The target is the damage-inducible protein DinB from Acidobacteriota.

Target sequence: MSLTPNQAKVIADYTLTDYEHERAPTKRVISAVPAGQESYAPSAKCMKSLDLAWHLASSELFFLNGVCSGQFSSGESKRPDHIRNAQDVLAWYEENLPPAVARARQLSAEQLAQVIDFFGMMQLPGVVYLTLMVKHSAHHRGQLSAYLRPMGAKVPGIYGPSGDTQ

Starting nanobody (VHH) binder: QVQLQESGGGLVQAGGSLRLSCAASGSIISTNINGWYRQAPGKEREFVATIIPFGFTFYADSVKGRFTISRDNAKNTVYLQMNSLKPEDTAVYYCAVAVKSSSVKEEDYQYWGQGTQVTVSS

Predicted complex (target, then binder):
């Protein structure tokens, strides 16, 4: 896939604006994870709730940094030892994501159109990885949202009311 | 010291299913790049599937829709679910792990299993 710089810039402007609207629901779902439920999972095959919350939050920085730097590498997803609960994830998210978004908004149309390798498996324009970031976050936010009621928490509205917000 | 052990290979009829497992002796499955490769007699080893950070998965075109890679971090194990098997899937299947890599090219994998034979009869 290739894009002209102008096509890439238009897509990026839309995608980053759309992403800003996604951050509030993401924060609501992360903040709803109750204290003491950090190890909850619906089955042994699923991520634990804190690891999933971290996965959701940290993946956004991974994509933004990769696009801004023009390179992706492994080893960036491990949850730090100081991230111990949902409030730590939220604090980290609010500290780290706004500067990364600001850097992404400063990328030139040429940088956004530049093809970036993704672990040798795909080669896409930088802006397309921003669209993947939004999709990935929506998927895992939905996954984490489904954990909430079994954990004894209310499920917030995302794109409309939940059974708990009516 | 890291060792990888594949299991789950065997003989299966065309259209059947197998699930391969790859257990690691160290905690190298999570947060790293995990892959499956296969080698048929007289052919070069070829890419089958990979799972990379944040759970993204990629497949060779020949197996898309039929094979699924997954991992269980608690068990330090990666899996390959193989459905709708065809005679051309007959090969020795290898699991592999790449640590601290920006690429999943075959040469970037540092740890390899011994391989498990999969034979699909017509």
């Amino acid at each position: 896939m290739s894009l002209t710089p102008n096509q890439a810039k238009v897509i990026a402007d839309y995608t980053l604006t759309d992403y800003e609207h996604e951050r509030a629901p993401t924060k609501r779902v992360i903040s709803a994870v109750p204290a003491g439920q950090e190890s909850y999972a619906p089955s042994a095959k699923c991520m634990k709730s804190l690891d999933l919350a971290w996965h959701l939050a940290s993946s956004e920085l991974f994509f933004l940094n990769g696009v801004c730097s023009g390179q992706f590498s492994s080893g960036e997803s491990k949850r730090p030892d100081h991230i111990r609960n949902a409030q730590d994830v939220l604090a980290w998210y609010e500290e780290n994501l706004p500067p990364a978004v600001a850097r992404a908004r400063q990328l030139s149309a040429e940088q956004l159109a530049q093809v970036i390798d993704f672990f040798g498996m795909m080669q896409l324009p930088g802006v397309v990885y921003l669209t993947l970031m939004v999709k990935h976050s929506a998927h895992h936010r939905g996954q984490l949202s489904a954990y909430l009621r079994p954990m004894g928490a209310k499920v917030p509205g995302i794109y409309g009311p939940s059974g708990d917000t009516q | 010291q890291v060792q990888l052990q594949e299991s789950g290979g065997g003989l299966v009829q065309a259209g059947g299913s197998l699930r391969l497992s790859c257990a690691a002796s160290g905690s190298i499955i999570s947060t790293n790049i995990n892959g499956w490769y296969r080698q048929a007699p007289g052919k070069e080893r070829e890419f089958v599937a990979t799972i990379i950070p944040f759970g993204f998965t990629f497949y060779a075109d020949s197996v898309k829709g039929r094979f699924t890679i997954s991992r269980d971090n608690a068990k330090n194990t990666v899996y390959l679910q193989m459905n709708s098997l065809k005679p051309e899937d007959t090969a020795v299947y290898y699991c592999a792990v790449a640590v601290k890599s920006s690429s999943v090219k075959e040469e970037d994998y540092q740890y390899w299993g011994q391989g498990t034979q999969v034979t699909v009869s017509s």

Every structure and binding verdict here is a computed prediction, not a measurement.

What is the verdict on F54->G in the binder's CDR2: tighter, looser, or the same binding?

Prediction: Much looser. Binder F54 nestles against target H55, S58, S59, F62, S77 and H136, and its backbone hydrogen-bonds to H136. With glycine, the candidate cannot be placed reliably on the target, which suggests that the ring is an anchor. The starting design remains the incumbent, the best so far and the basis for the next candidate.

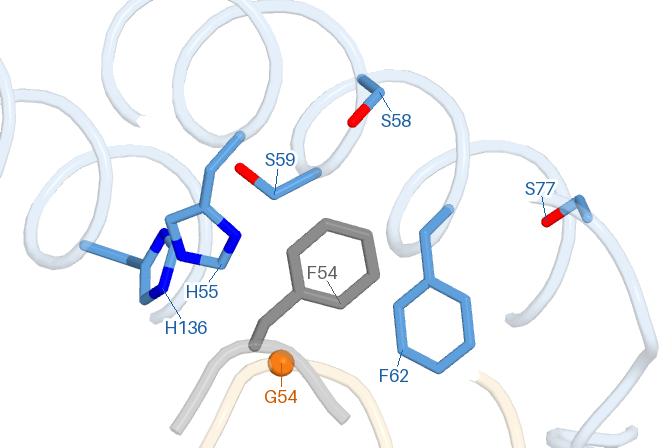
F54->G beside target H55, S59, F62 and H136, with the old side chain in gray, the new residue in orange and target residues in blue. Only one of the repeated predictions is pictured each time, with dashes for its possible hydrogen bonds; the text counts only contacts that most of the models share.

Would S102->K in the binder's CDR3 be a gain or a loss for binding?

Prediction: Neither one. Serine rests against target S73. The longer lysine keeps that contact and also reaches target Q71, touching it and forming a hydrogen bond. The cost of fixing a flexible side chain in place may offset this, and the mutation is not kept.

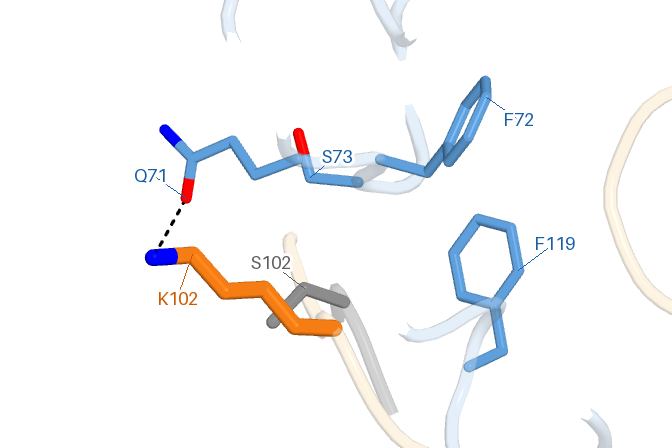
S102->K with target Q71, F72, S73 and F119.

Does G55->Q in the binder's CDR2 improve complementarity at the interface?

Prediction: No, binding is essentially unchanged. Glycine only grazes target H55, whereas glutamine lies against it, and binder F54 picks up a contact with target E76. The added contact brings no clear benefit, so the incumbent stays.

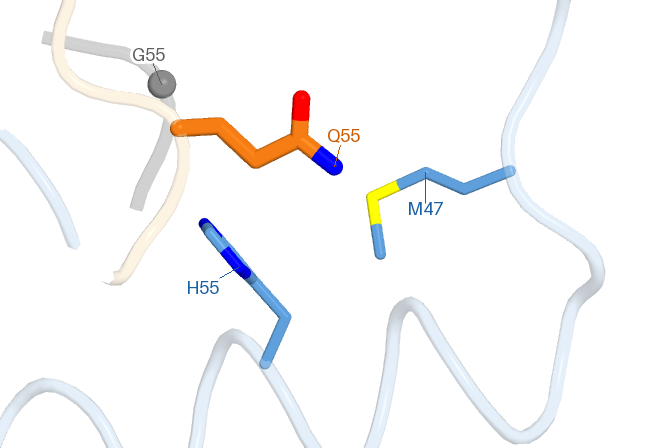
G55->Q with target M47 and H55.

Do binder mutations F58->L in CDR2 and S101->R in CDR3 make the association less stable?

Prediction: Yes, it becomes less stable. Binder F58 lies against target F118 and M121, but leucine reaches only M121. Arginine preserves the backbone hydrogen bonds to target S74. Binder F47 and T50 lose target M121 while binder F56 gains it, and binder F54 loses target H136. Thinner hydrophobic packing is a plausible cause, though neither mutation is tested alone. Both are dropped.

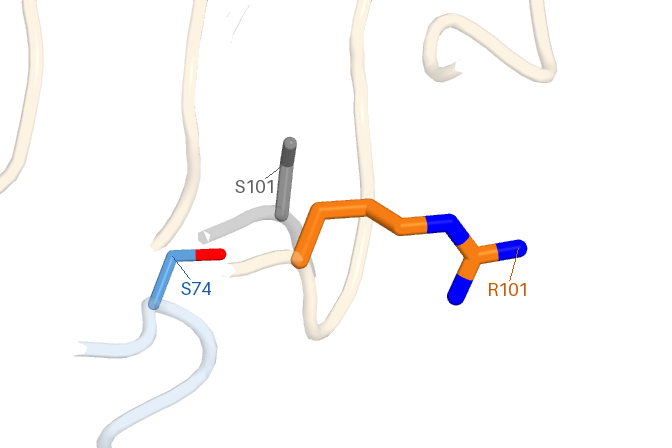
S101->R with target S74.

Could I52->L in CDR2 give the binder a tighter hold on the target?

Prediction: No, the hold stays similar. Either side chain sits against target F118 and F119, so this aromatic patch seems to tolerate different aliphatic shapes. Binder F54 loses its packing against target H136 at no evident cost. The incumbent is unchanged.

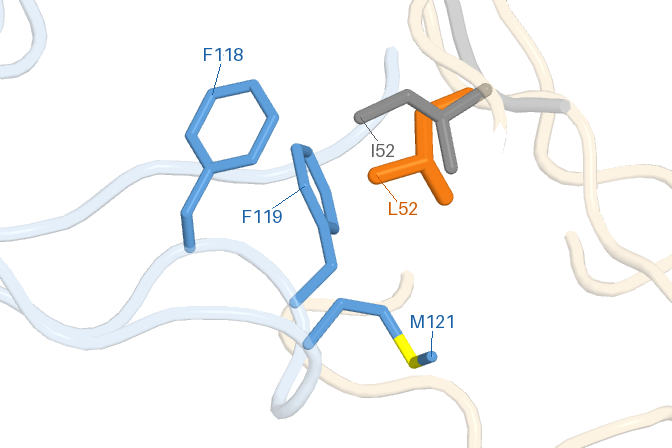
I52->L with target F118, F119 and M121.

With binder mutations T31->G in CDR1 and I52->V in CDR2, is binding tighter, looser, or the same?

Prediction: Tighter. Threonine's contact with target K78 gives way to a hydrogen bond between the backbones of binder G31 and target G75. Valine still meets target F118 and F119, while binder F54 stops packing against target H136. Glycine may let CDR1 settle closer to the target loop, but valine's share cannot be separated out. Both mutations enter the new incumbent.

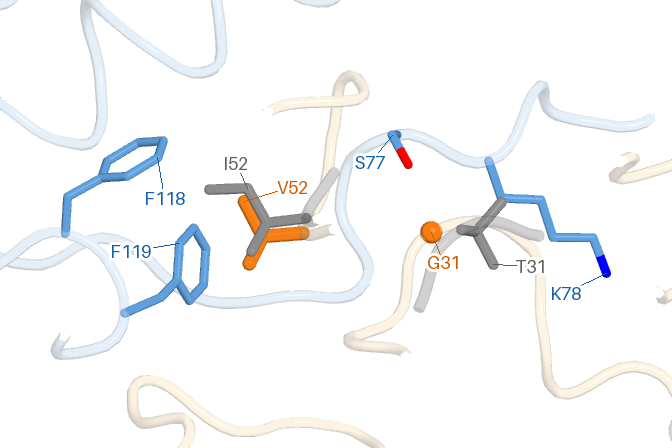
T31->G and I52->V with target S77, K78, F118 and F119.

On this incumbent, would S102->K in CDR3 be a gain or a loss?

Prediction: A loss. Binder S102 now rests on target Q71. Lysine keeps that contact and adds a backbone-to-backbone hydrogen bond with target F119, while binder F54 loses target S77. These contacts do not clearly explain the decline, but a mutation's effect evidently can depend on the rest of the binder. Serine stays.

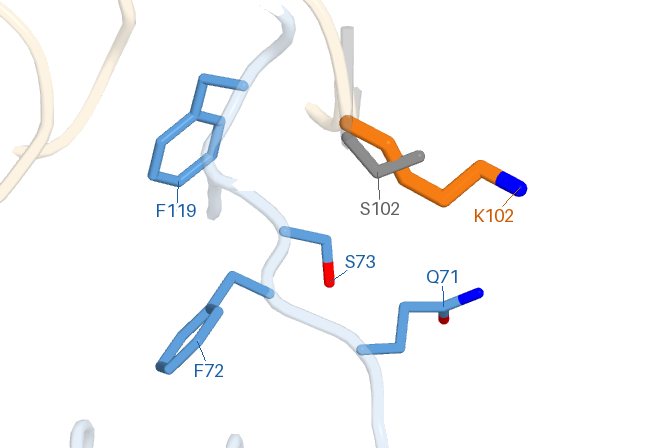
S102->K with target Q71, F72, S73 and F119.

Does N32->S in the binder's CDR1 improve the fit to the target?

Prediction: No, binding is about the same. Asparagine brushes target S74 and G75, and serine brushes only S74. A backbone hydrogen bond to target S74 shifts from binder K100 to binder V99, apparently an even trade. The candidate is set aside.

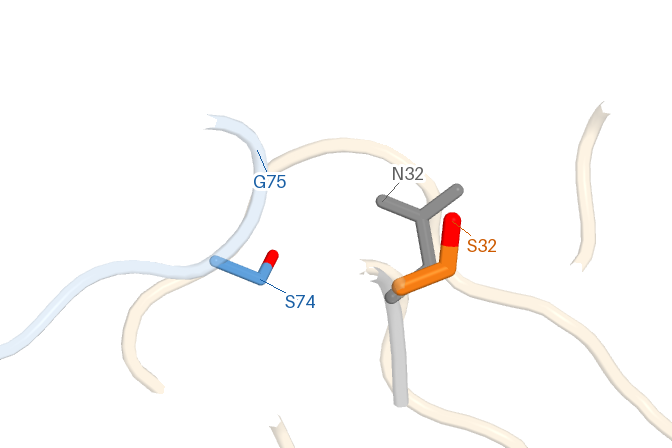
N32->S with target S74 and G75.

Do F54->N and F58->Y, both in the binder's CDR2, destabilize the association?

Prediction: Yes, it becomes far less stable. In the incumbent, F54 contacts target H55, S58, S59, F62 and S77, and F58 covers target F118, M121 and M122. The more polar candidate has no dependable bound arrangement. Given the F54->G result, losing that ring is the likely cause, although tyrosine may contribute. Neither mutation is kept.

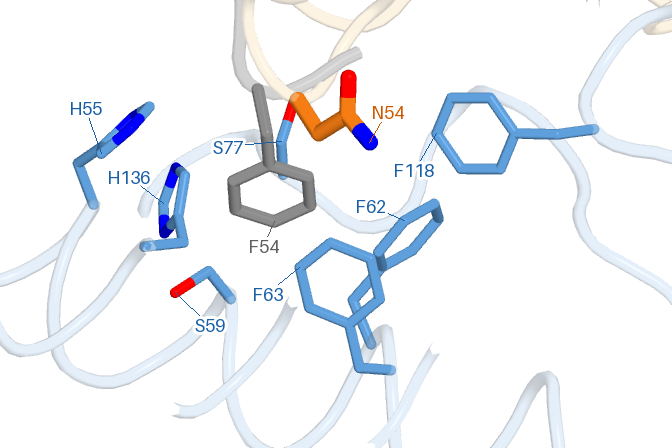
F54->N, laid onto the earlier design's pose, with target H55, S59, F62, F63 and H136.

Could I33->L in CDR1 and S103->F in CDR3 tighten the binder's hold?

Prediction: No, the hold stays similar. Leucine touches target S74 and F119 as isoleucine does. Binder S103 skims target F119, whereas phenylalanine leans on target D117. Binder S102 gains hydrogen bonds to target S73 and the F72 backbone, but binder G31 loses its bond to target G75, and binder F54 loses target S77. The changes may cancel, and the incumbent stands.

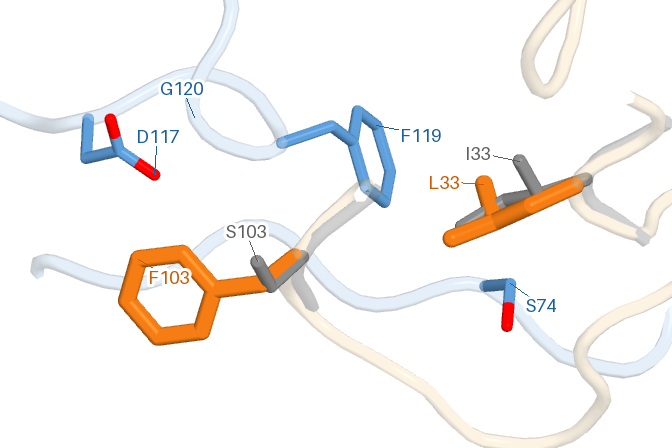
I33->L and S103->F with target S74, D117, F119 and G120.

What is the verdict on V104->S in the binder's CDR3: tighter, looser, or the same?

Prediction: Tighter. Valine presses against target F119 and M121, and its backbone pairs with that of F119. Serine gives up the packing, keeps the pairing and adds a side-chain hydrogen bond to the F119 backbone. Binder S30 also meets target K78. A small hydroxyl group seems to suit this accessible stretch of target backbone. This candidate becomes the incumbent.

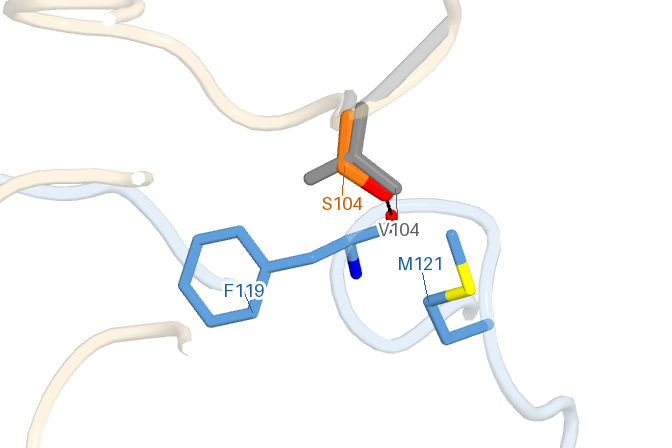
V104->S with target F119 and M121.

Would K100->S in the binder's CDR3 be a gain or a loss for binding?

Prediction: Neither one. Both residues hydrogen-bond to target S74 through their backbone, which probably explains why the side chain matters little. Binder S30 loses target K78 without apparent harm. Lysine is retained.

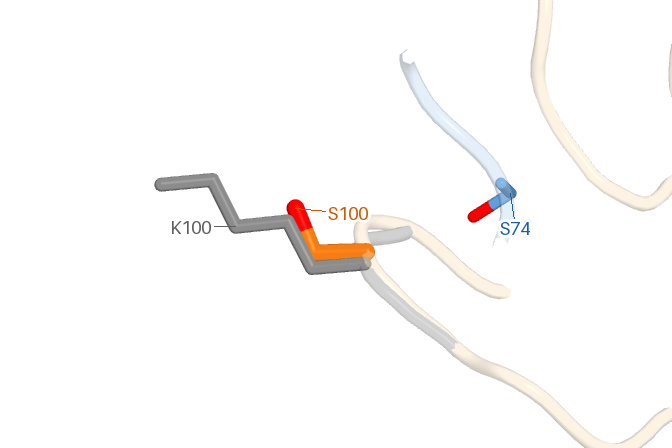
K100->S with target S74.

Do T50->R and F54->L in the binder's CDR2 improve complementarity?

Prediction: No, binding worsens. Threonine sits against target M121, whereas arginine only grazes target F119. Leucine keeps target H55, S59 and F62 and adds F63, but gives up S58 and S77. Binder F47, V52 and F56 lose target M121, F118 and L132, respectively, though binder S102 gains a hydrogen bond to target Q71. Either the bulky charge or the missing ring could be loosening the hydrophobic packing. Both mutations are discarded.

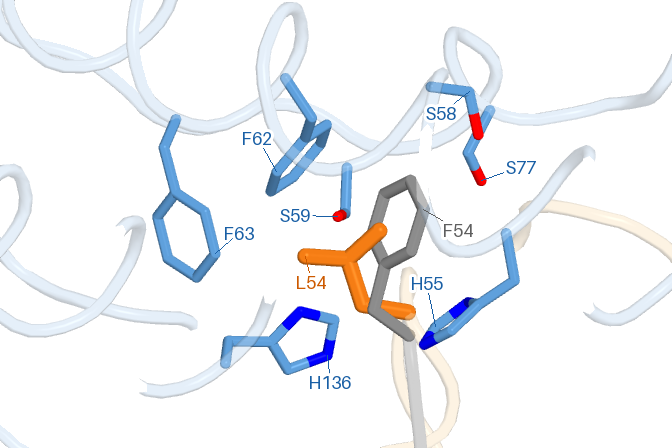
F54->L with target H55, S58, S59, F62, F63 and S77.

Does G55->D in the binder's CDR2 make the association less stable?

Prediction: No, it becomes more stable. Glycine has no lasting target contact, aspartate only brushes target H55, and binder S30 loses target K78, so the contacts do not explain the gain. Since glutamine touched H55 more fully without benefit in an earlier background, a negative charge near that histidine may be what helps. The mutation joins the incumbent.

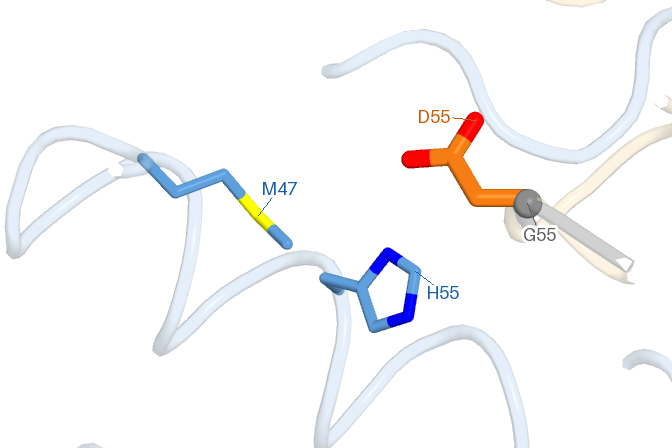
G55->D with target M47 and H55.

Could I33->R in CDR1 give the binder a tighter hold?

Prediction: No, a looser hold. Isoleucine lies against target F119, while arginine hydrogen-bonds to its backbone instead, and binder K100 loses its bond to target S74. With leucine tolerated earlier as part of a pair, this position seems to prefer a nonpolar side chain. Isoleucine stays.

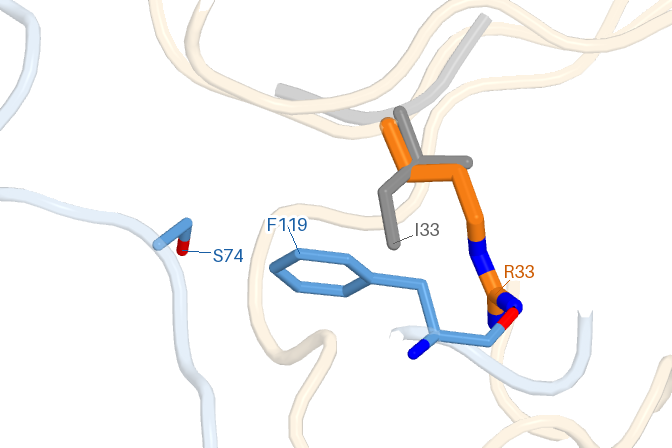
I33->R with target S74 and F119.

The best design overall carries T31->G, I52->V, G55->D and V104->S. It is predicted to bind far better than the start, with a confidently modeled interface.

Final sequence: QVQLQESGGGLVQAGGSLRLSCAASGSIISGNINGWYRQAPGKEREFVATIVPFDFTFYADSVKGRFTISRDNAKNTVYLQMNSLKPEDTAVYYCAVAVKSSSSKEEDYQYWGQGTQVTVSS

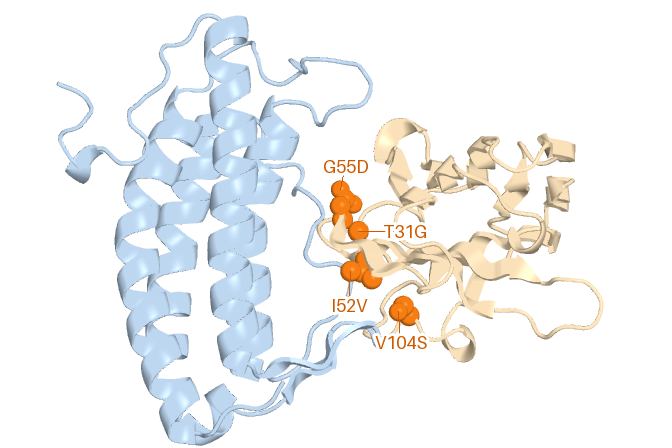
The whole final complex, with the target in pale blue, the binder in pale orange and the side chains that differ from the start as orange spheres.

What does this target want from a binder?

The predictions favor an aromatic core in CDR2. Binder F54 sits against target H55, S58, S59, F62 and S77, binder F56 against target F63, F118, L132 and H136, and binder F58 against target F118, M121 and M122. Around that core, aliphatic side chains at binder positions 33 and 52 join P53 in covering target F119, while binder F47 and T50 meet target M121.

Along the target's loops, the predictions favor hydrogen bonds involving the backbone: binder positions 100 and 101 to target S74, and serine at 104 to target F119. They also favor glycine at binder position 31, bonded to target G75 and tested only with valine at 52, and aspartate at 55.

They argue most strongly against removing the ring of binder F54, and also against arginine at 33 and, in the G31/V52 background, lysine at 102. Arginine at 50 and replacements for binder F58 are suspect, though seen only alongside other mutations. Extra contacts at the rim do not by themselves bring tighter predicted binding.